# Substitutions in a minibinder against a PD-(D/E)XK nuclease domain-containing protein

The binder covers a largely hydrophobic surface formed by a helix and several strands of the target, with charged loops at its rim. The target is a PD-(D/E)XK nuclease domain-containing protein from Thermodesulfobacteriota, possibly a single domain of it, and the binder is a three-helix protein of 64 residues. All structures and binding effects described here are computed, not measured.

Target sequence: HDWYRKTELSGYEGFYASIFYCYFTALGVEVRVEEAVSHGRLDMAVIFEGRCFLFEFKVVELEPEGKALEQIKARGYHEKYFDKCQNIYLIGVEFSKKERNIVGFEWEVVGD

Starting binder sequence: MSKSSRIVARIGLAILRHDARRNPSPSTRRLIGRLESELEAADDDDDPEAVRIADKFASFLERN

Predicted starting complex, target first:
């Protein structure tokens, strides 16, 4: 499929975010990409049924580093969504360059 | 694990299983196993709405 070729031809973080964008968009839920927020830009937000899922994607060499979730928390990306959602989920996804697959999936629920 | 954490863990598990089907990896399988163990170990009052949301994701990913 064409997205495998795009992985080899473009930035890994942008490509992986595009894959998730396509999946969630095809599901018919609201998806926002490269959302401008107070202290930077969030990779992706998925909004459905009163819940906001805030994604950040990072490429790592081999092992997960926890930087994707850490960035969301440190930058306060979720603050824009307090009045839009009843529940906010911060999700860090990390892809290994060597394994070409997901190696990190960490989250935190705001208000827990 | 909180009830809210279970919804994200179930969504993550659906995504990881889908990814592992398309591109098998020992690291992805280990991550799947970790999430399965965390869900199994949780004292459970499942939120029905959380389960429904996670099932929508899983059903879509299974078809694609």
């Amino acid at each position: 499929h064409d997205w495998y070729r795009k992985t080899e031809l473009s930035g890994y973080e942008g490509f992986y975010a595009s894959i998730f964008y396509c999946y969630f968009t095809a599901l018919g839920v609201e998806v926002r990409v490269e959302e401008a927020v107070s202290h930077g830009r969030l990779d992706m937000a998925v909004i459905f049924e009163g819940r906001c899922f805030l994604f950040e994607f990072k490429v790592v060499e081999l092992e997960p580093e926890g930087k994707a979730l850490e960035q969301i928390k440190a930058r306060g990306y979720h603050e824009k969504y307090f009045d839009k959602c009843q529940n906010i989920y911060l999700i860090g996804v990390e892809f290994s360059k060597k394994e070409r697959n997901i190696v990190g999936f960490e989250w935190e629920v705001v208000g827990d | 694990m909180s009830k809210s954490s279970r919804i994200v863990a179930r969504i993550g598990l659906a995504i990881l299983r889908h990814d592992a089907r398309r591109n098998p990896s020992p690291s992805t399988r280990r991550l799947i196993g970790r999430l399965e163990s965390e869900l199994e170990a949780a004292d459970d009052d499942d939120d029905p709405e959380a389960v429904r949301i996670a099932d929508k994701f899983a059903s879509f990913l299974e078809r694609n």

In the starting model, the binder's first helix lies across target F20, Y23, F53, Y89 and W107. The following loop and second helix run along target residues 99 to 107, and the third helix covers target Y23, F24, L27 and F48. Each round alters the template, meaning the best design so far, and is compared with it. All substitutions are in the binder.

## Round 1: G12→A

The binder with G12→A is predicted to bind less avidly than the template. G12, in the first helix, only grazes target F105, and the variant cannot be docked with confidence. Alanine usually suits a helix, but there may be no room here for even a methyl group. G12 stays.

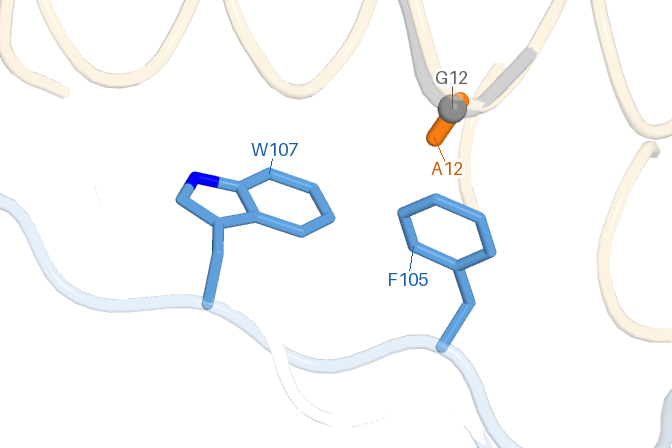
G12→A near target F105 and W107, with the old side chain in gray, the new one in orange and target residues in blue. These views use one predicted model apiece and draw its polar contacts as dashes; the text counts only contacts that most of the models share.

## Round 2: I11→H and A50→M

The computed binding call for I11→H with A50→M is a loss. In the template, I11 of the first helix rests against target F53, while A50 of the third brushes target R51. The variant has no reliable placement. A polar histidine may suit the aromatic patch poorly, or methionine may crowd its site, and neither is kept.

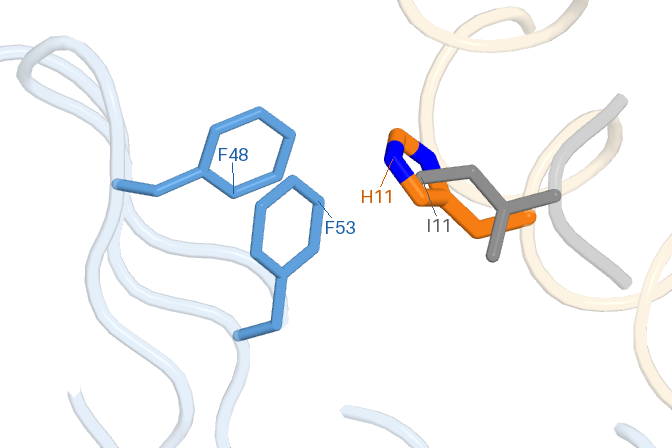
I11→H near target F48 and F53, with the variant overlaid on the earlier design's pose.

## Round 3: N23→T

The N23→T variant looks, in the model, like neither a better nor a worse binder than the template. Threonine at this loop position gives up a hydrogen bond to the backbone of target R100, but lies against target R100 and N101 and keeps the main-chain bond to N101. The new packing may offset the lost bond. The template retains N23.

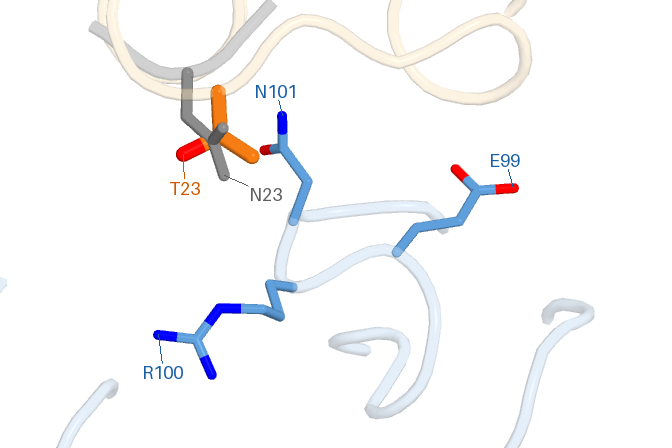
N23→T beside target E99, R100 and N101.

## Round 4: R34→I and E49→Q

In a word, the prediction for R34→I with E49→Q is worse. R34, in the second helix, has no steady target contact, and binder E49, in the third, sits near the target's own E49. Glutamine would remove that like-charge pairing, yet no dependable complex emerges. The contacts do not explain the loss, and both substitutions are dropped.

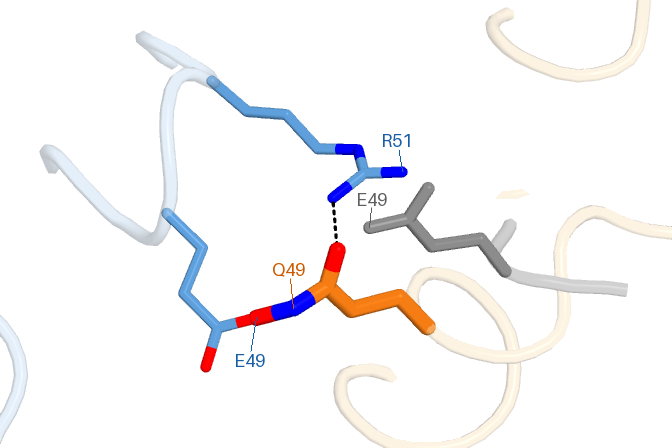
Binder E49→Q near target E49 and R51.

## Round 5: D19→Q

The short version for D19→Q is much stronger predicted binding. D19, in the first helix, lies against target I102. Glutamine instead hydrogen-bonds to target Y23 and makes a main-chain bond to target N101. Elsewhere, binder S5 gains a bond to target W107 and binder I15 reaches target Y23, while binder T28 loses its bond to target N101.

A longer, neutral amide plausibly fits better because it reaches a polar partner without holding a charge against a hydrophobic residue. This variant becomes the template.

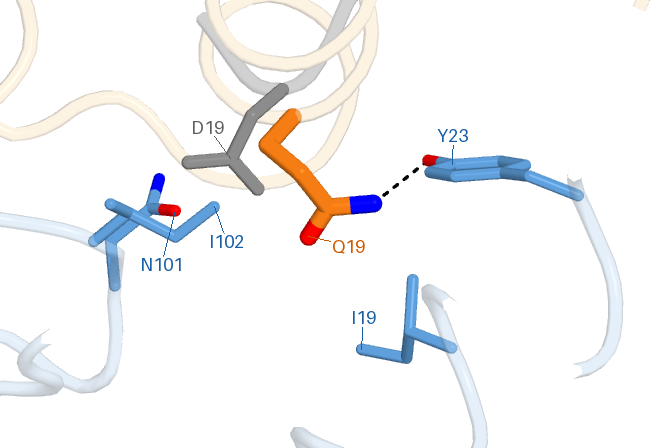
D19→Q among target I19, Y23, N101 and I102.

## Round 6: S4→P and F57→Y

With S4→P and F57→Y, the binder is expected to hold the target less avidly than the template does. Proline, near the start of the first helix, keeps serine's contacts with target Y89 and V109. In the third helix, tyrosine keeps target L27 but loses target F24. Its hydroxyl may be unwelcome in this nonpolar patch, although proline could also disturb its own helix. Neither is retained.

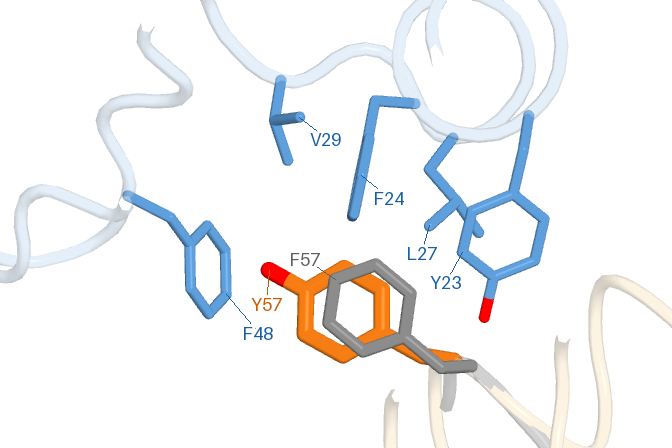
F57→Y near target Y23, F24, L27, V29 and F48.

## Round 7: N23→Y and L31→W

For N23→Y with L31→W, the computed call is a large loss. Tyrosine forfeits the loop's hydrogen bonds to the backbone of target E99 and R100. Tryptophan, in the second helix, extends leucine's contact with target V103 and G104 to F105 and E106, and bonds to the V103 backbone. Meanwhile, binder S27 loses its main-chain bond to target E99, and binder T28 leaves target N101. The added bulk may unseat this segment, and the pair is discarded.

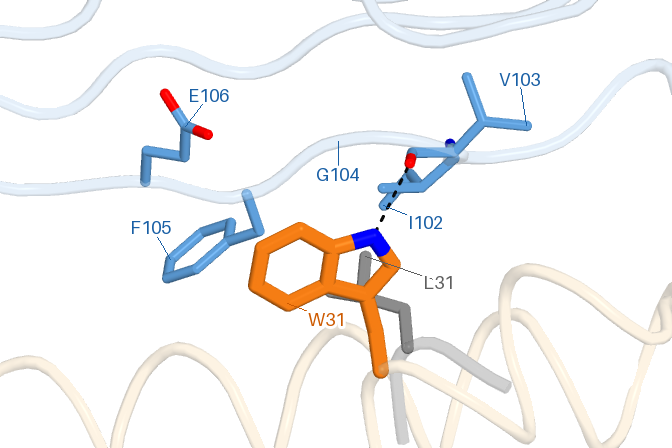
L31→W along target I102, V103, G104, F105 and E106.

## Round 8: K56→R

The K56→R variant appears to match the template in predicted binding. Lysine in the third helix only skims target L27 and F48. Arginine does the same and also brushes target E49, without forming a steady salt bridge. This is consistent with a peripheral site that accepts either positive side chain. K56 remains.

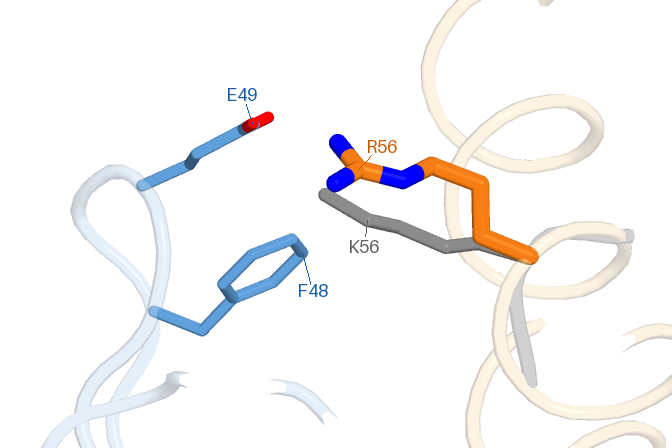
K56→R near target F48 and E49.

## Round 9: N23→E and L31→M

The modelled result for N23→E with L31→M is far worse. The template's N23 bonds to the backbone of target E99, R100 and N101, and its L31 lies on target V103 and G104. The variant's position is too uncertain to assign contacts. Glutamate cannot donate hydrogen bonds as asparagine does and may repel target E99, but methionine could also contribute. Both are set aside.

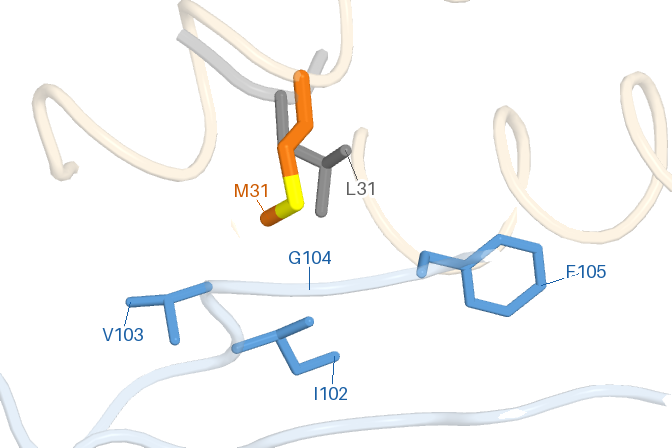
L31→M near target I102, V103, G104 and F105.

## Round 10: Q19→M and K56→D

In short, Q19→M with K56→D is predicted to bind much more weakly, and no trustworthy binding mode is found. Methionine cannot reproduce glutamine's side-chain bond to target Y23. Aspartate reverses the charge at a position near target L27, F48 and E49. Either could be responsible, and the template is unchanged.

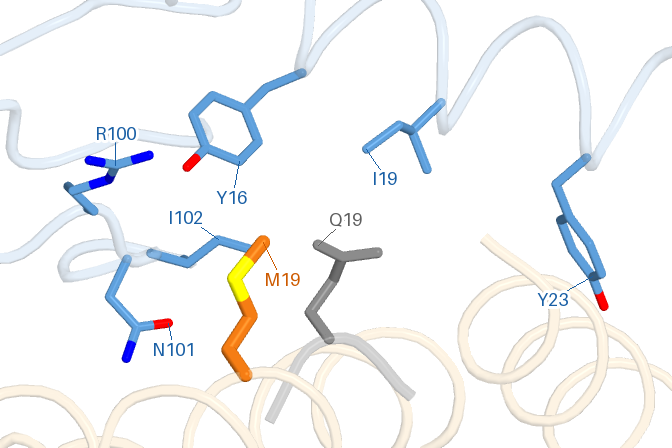
Q19→M among target Y16, I19, Y23, R100, N101 and I102.

## Round 11: S25→N and L31→M

The binder carrying S25→N and L31→M should, by computation, bind far less avidly than the template. In the loop, asparagine keeps serine's hydrogen bond to target E99 but loses its packing against target E99 and N101. Methionine adds target I102 to leucine's contacts. However, binder Q19 and T28 lose contacts with target N101, and binder S27 loses its main-chain bond to target E99.

The pair is not kept. Each replacement of L31 so far accompanies a large loss, which suggests that leucine matters, but each also comes with a loop substitution.

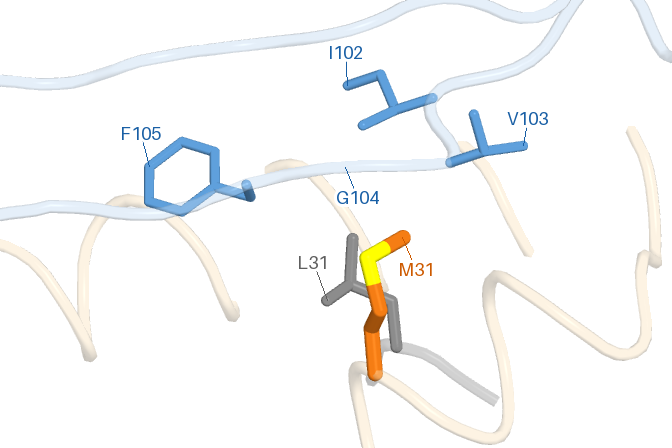
L31→M beside target I102, V103, G104 and F105.

## Round 12: S4→N and F60→G

The predicted effect of S4→N with F60→G is a gain. Asparagine keeps the contacts with target Y89 and V109 and adds a hydrogen bond to Y89, plausibly through its longer reach. Glycine, late in the third helix, gives up phenylalanine's packing against target A26 and L27 and only grazes target Y23 and L27. The ring thus seems dispensable in this combination, although neither substitution can be credited alone. Both enter the template.

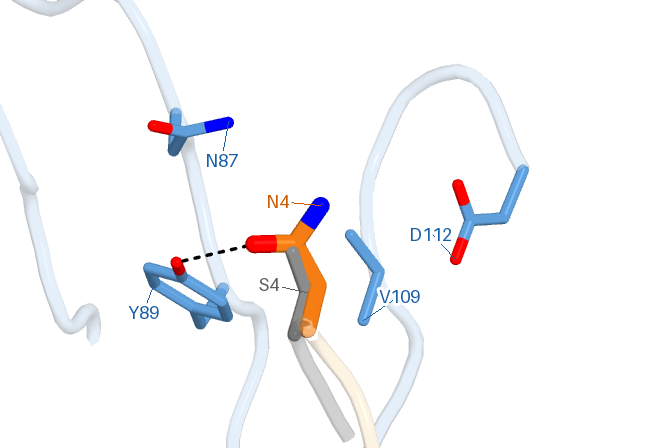
S4→N near target N87, Y89, V109 and D112.

## Round 13: Q19→L and R63→F

In the model, the variant with Q19→L and R63→F looks like a worse binder than the template. Leucine keeps the main-chain bond to target N101 and nestles against target I19 and I102. At the end of the third helix, phenylalanine loses arginine's hydrogen bond to the backbone of target A26 and finds no steady partner. The extra nonpolar contact may not repay the loss of polar groups. Both are dropped.

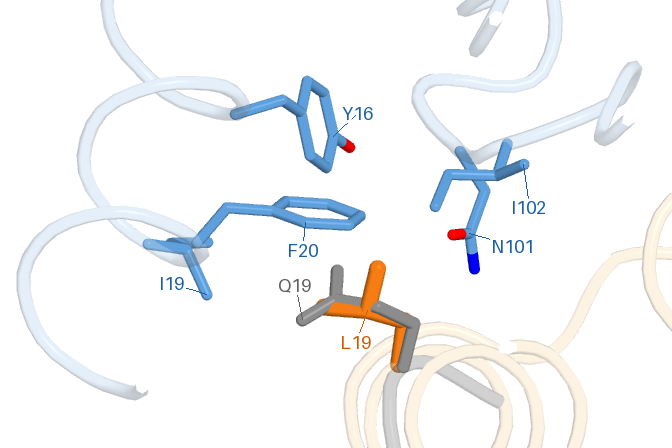
Q19→L among target Y16, I19, F20, N101 and I102.

## Round 14: N4→H and S27→W

Summed up in a word, the prediction for N4→H with S27→W is neutral. Histidine preserves asparagine's interactions with target Y89 and V109 and also touches target N87. Tryptophan, in the second helix, trades serine's hydrogen bonds to target E99 for packing against target E63, P64 and E99. Binder S25 loses contact with target N101, and binder F57 with target F48. These changes may cancel, and the template stands.

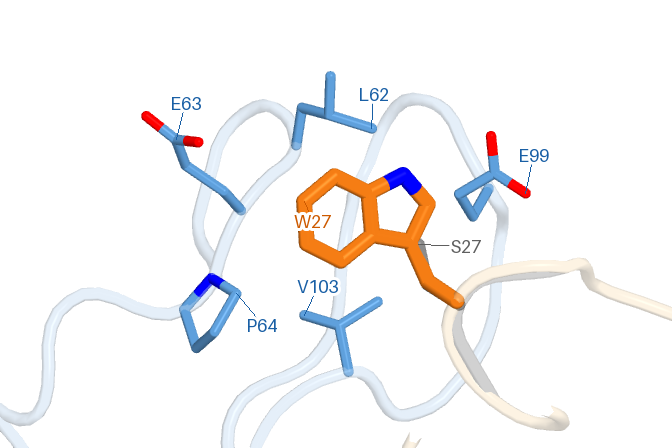
S27→W near target L62, E63, P64, E99 and V103.

## Round 15: S25→H

The short account of S25→H is weaker predicted binding. Histidine still lies against target E99 and N101 but lacks serine's hydrogen bond to E99. Binder S27 and T28 gain bonds to target N101, while binder Q19 loses its main-chain bond to that residue and binder N23 loses its bonds to the backbone of target E99 and R100. The larger ring appears to shift the loop, and it is not adopted.

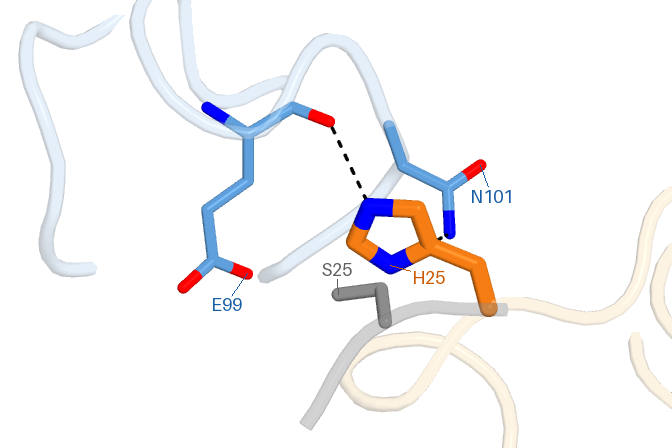
S25→H beside target E99 and N101.

## Round 16: M1→F and R63→K

With M1→F and R63→K, predicted avidity falls below the template's. At the N-terminus, phenylalanine sits against target W107, which methionine hardly reaches. Lysine loses arginine's bond to the backbone of target A26, and binder L31 loses contact with target F105. As in round 13, a loss accompanies removal of R63, which suggests, without isolating it, a role for that bond. Neither substitution is kept.

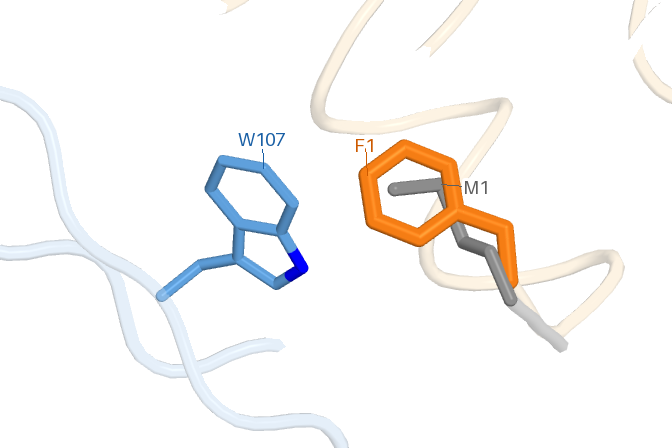
M1→F beside target W107.

## Round 17: S25→T and R29→E

The computed call for S25→T with R29→E is a gain. Threonine rests against target E99 without serine's hydrogen bond or its contact with target N101. Position 29, in the second helix, has no steady target contact before or after. Binder Q19 gains a hydrogen bond to target N101 and binder L31 reaches target I102, while binder I15, S27 and T28 lose contacts.

The bond from position 25 to target E99 therefore seems dispensable. A compact side chain may seat the loop well, or the charge reversal may act indirectly, and the contacts do not settle which. Both substitutions enter the template.

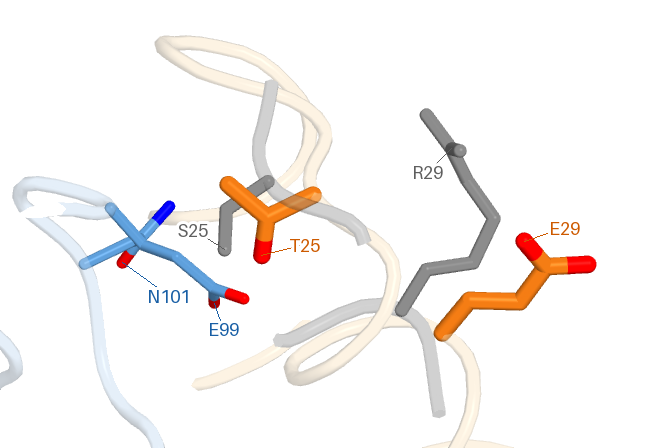
S25→T and R29→E, shown with target E99 and N101.

## Round 18: S5→E and L61→F

The variant with S5→E and L61→F looks like a weaker binder than the template in the prediction. In the first helix, glutamate loses serine's hydrogen bond and close contact with target W107, and binder V8 loses target F105. In the third, phenylalanine extends leucine's contact with target Y23 to F20 and F24, and binder K56 bonds to the backbone of target L27. Loosening around target W107 may outweigh these additions. The pair is dropped.

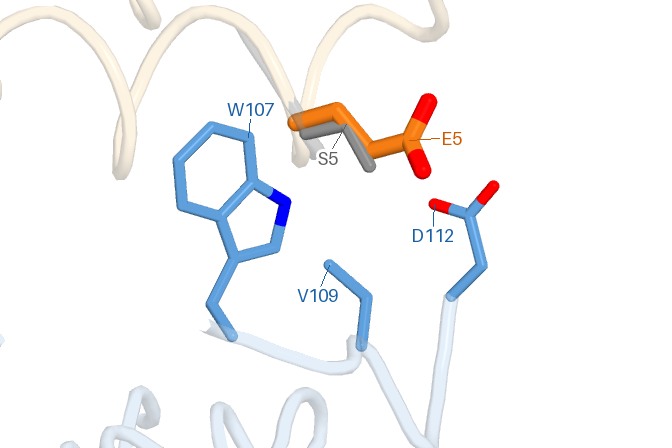
S5→E near target W107, V109 and D112.

## The final design

The best design is the template from round 17, carrying S4→N, D19→Q, S25→T, R29→E and F60→G. It is predicted to bind far better than the starting binder, with a confidently modelled interface.

Final binder sequence: MSKNSRIVARIGLAILRHQARRNPTPSTERLIGRLESELEAADDDDDPEAVRIADKFASGLERN

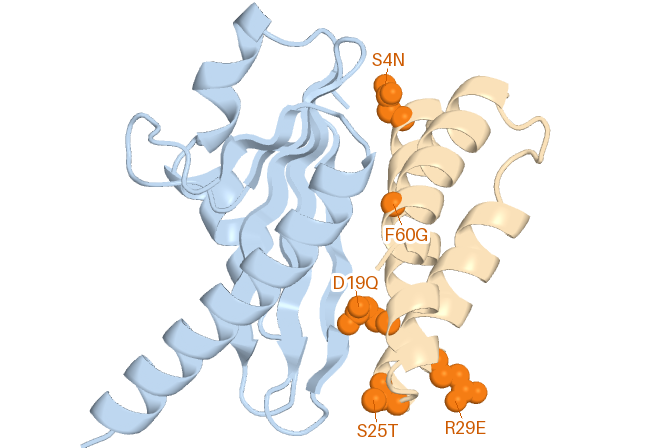
The final complex, with the target in pale blue, the binder in pale orange and the side chains that differ from the start as orange spheres.

## What the target favors in a binder

The predictions favor a hydrophobic center. Binder I7, V8, I11, I15 and L16 cover target F53, Y89, F105, W107, F20 and I102. Binder L31 and L35 follow the strand from target I102 to W107, and binder I53, F57 and L61 cover target F48, F24, L27 and Y23. Several of these positions are never varied, so their importance is inferred from contacts. Binder position 12 favors glycine over alanine.

Around this center, the predictions favor neutral hydrogen-bonding side chains. The clearest case is glutamine at binder position 19, which reaches target Y23 and N101 in the final model. Asparagine or histidine at binder position 4 bonds to target Y89, and serine at position 5 bonds to target W107. The binder loop beside target E99 to N101 suits compact residues, with asparagine or threonine at position 23 and threonine or serine at position 25.

The models argue against histidine at binder position 25 and aspartate at position 19. On the weaker evidence of paired substitutions, they also discourage replacing binder I11, Q19, L31, F57 or R63, and placing a negative charge at binder positions 5, 23 or 56. Larger side chains that add contact while nearby hydrogen bonds are lost bring no predicted gain in these rounds.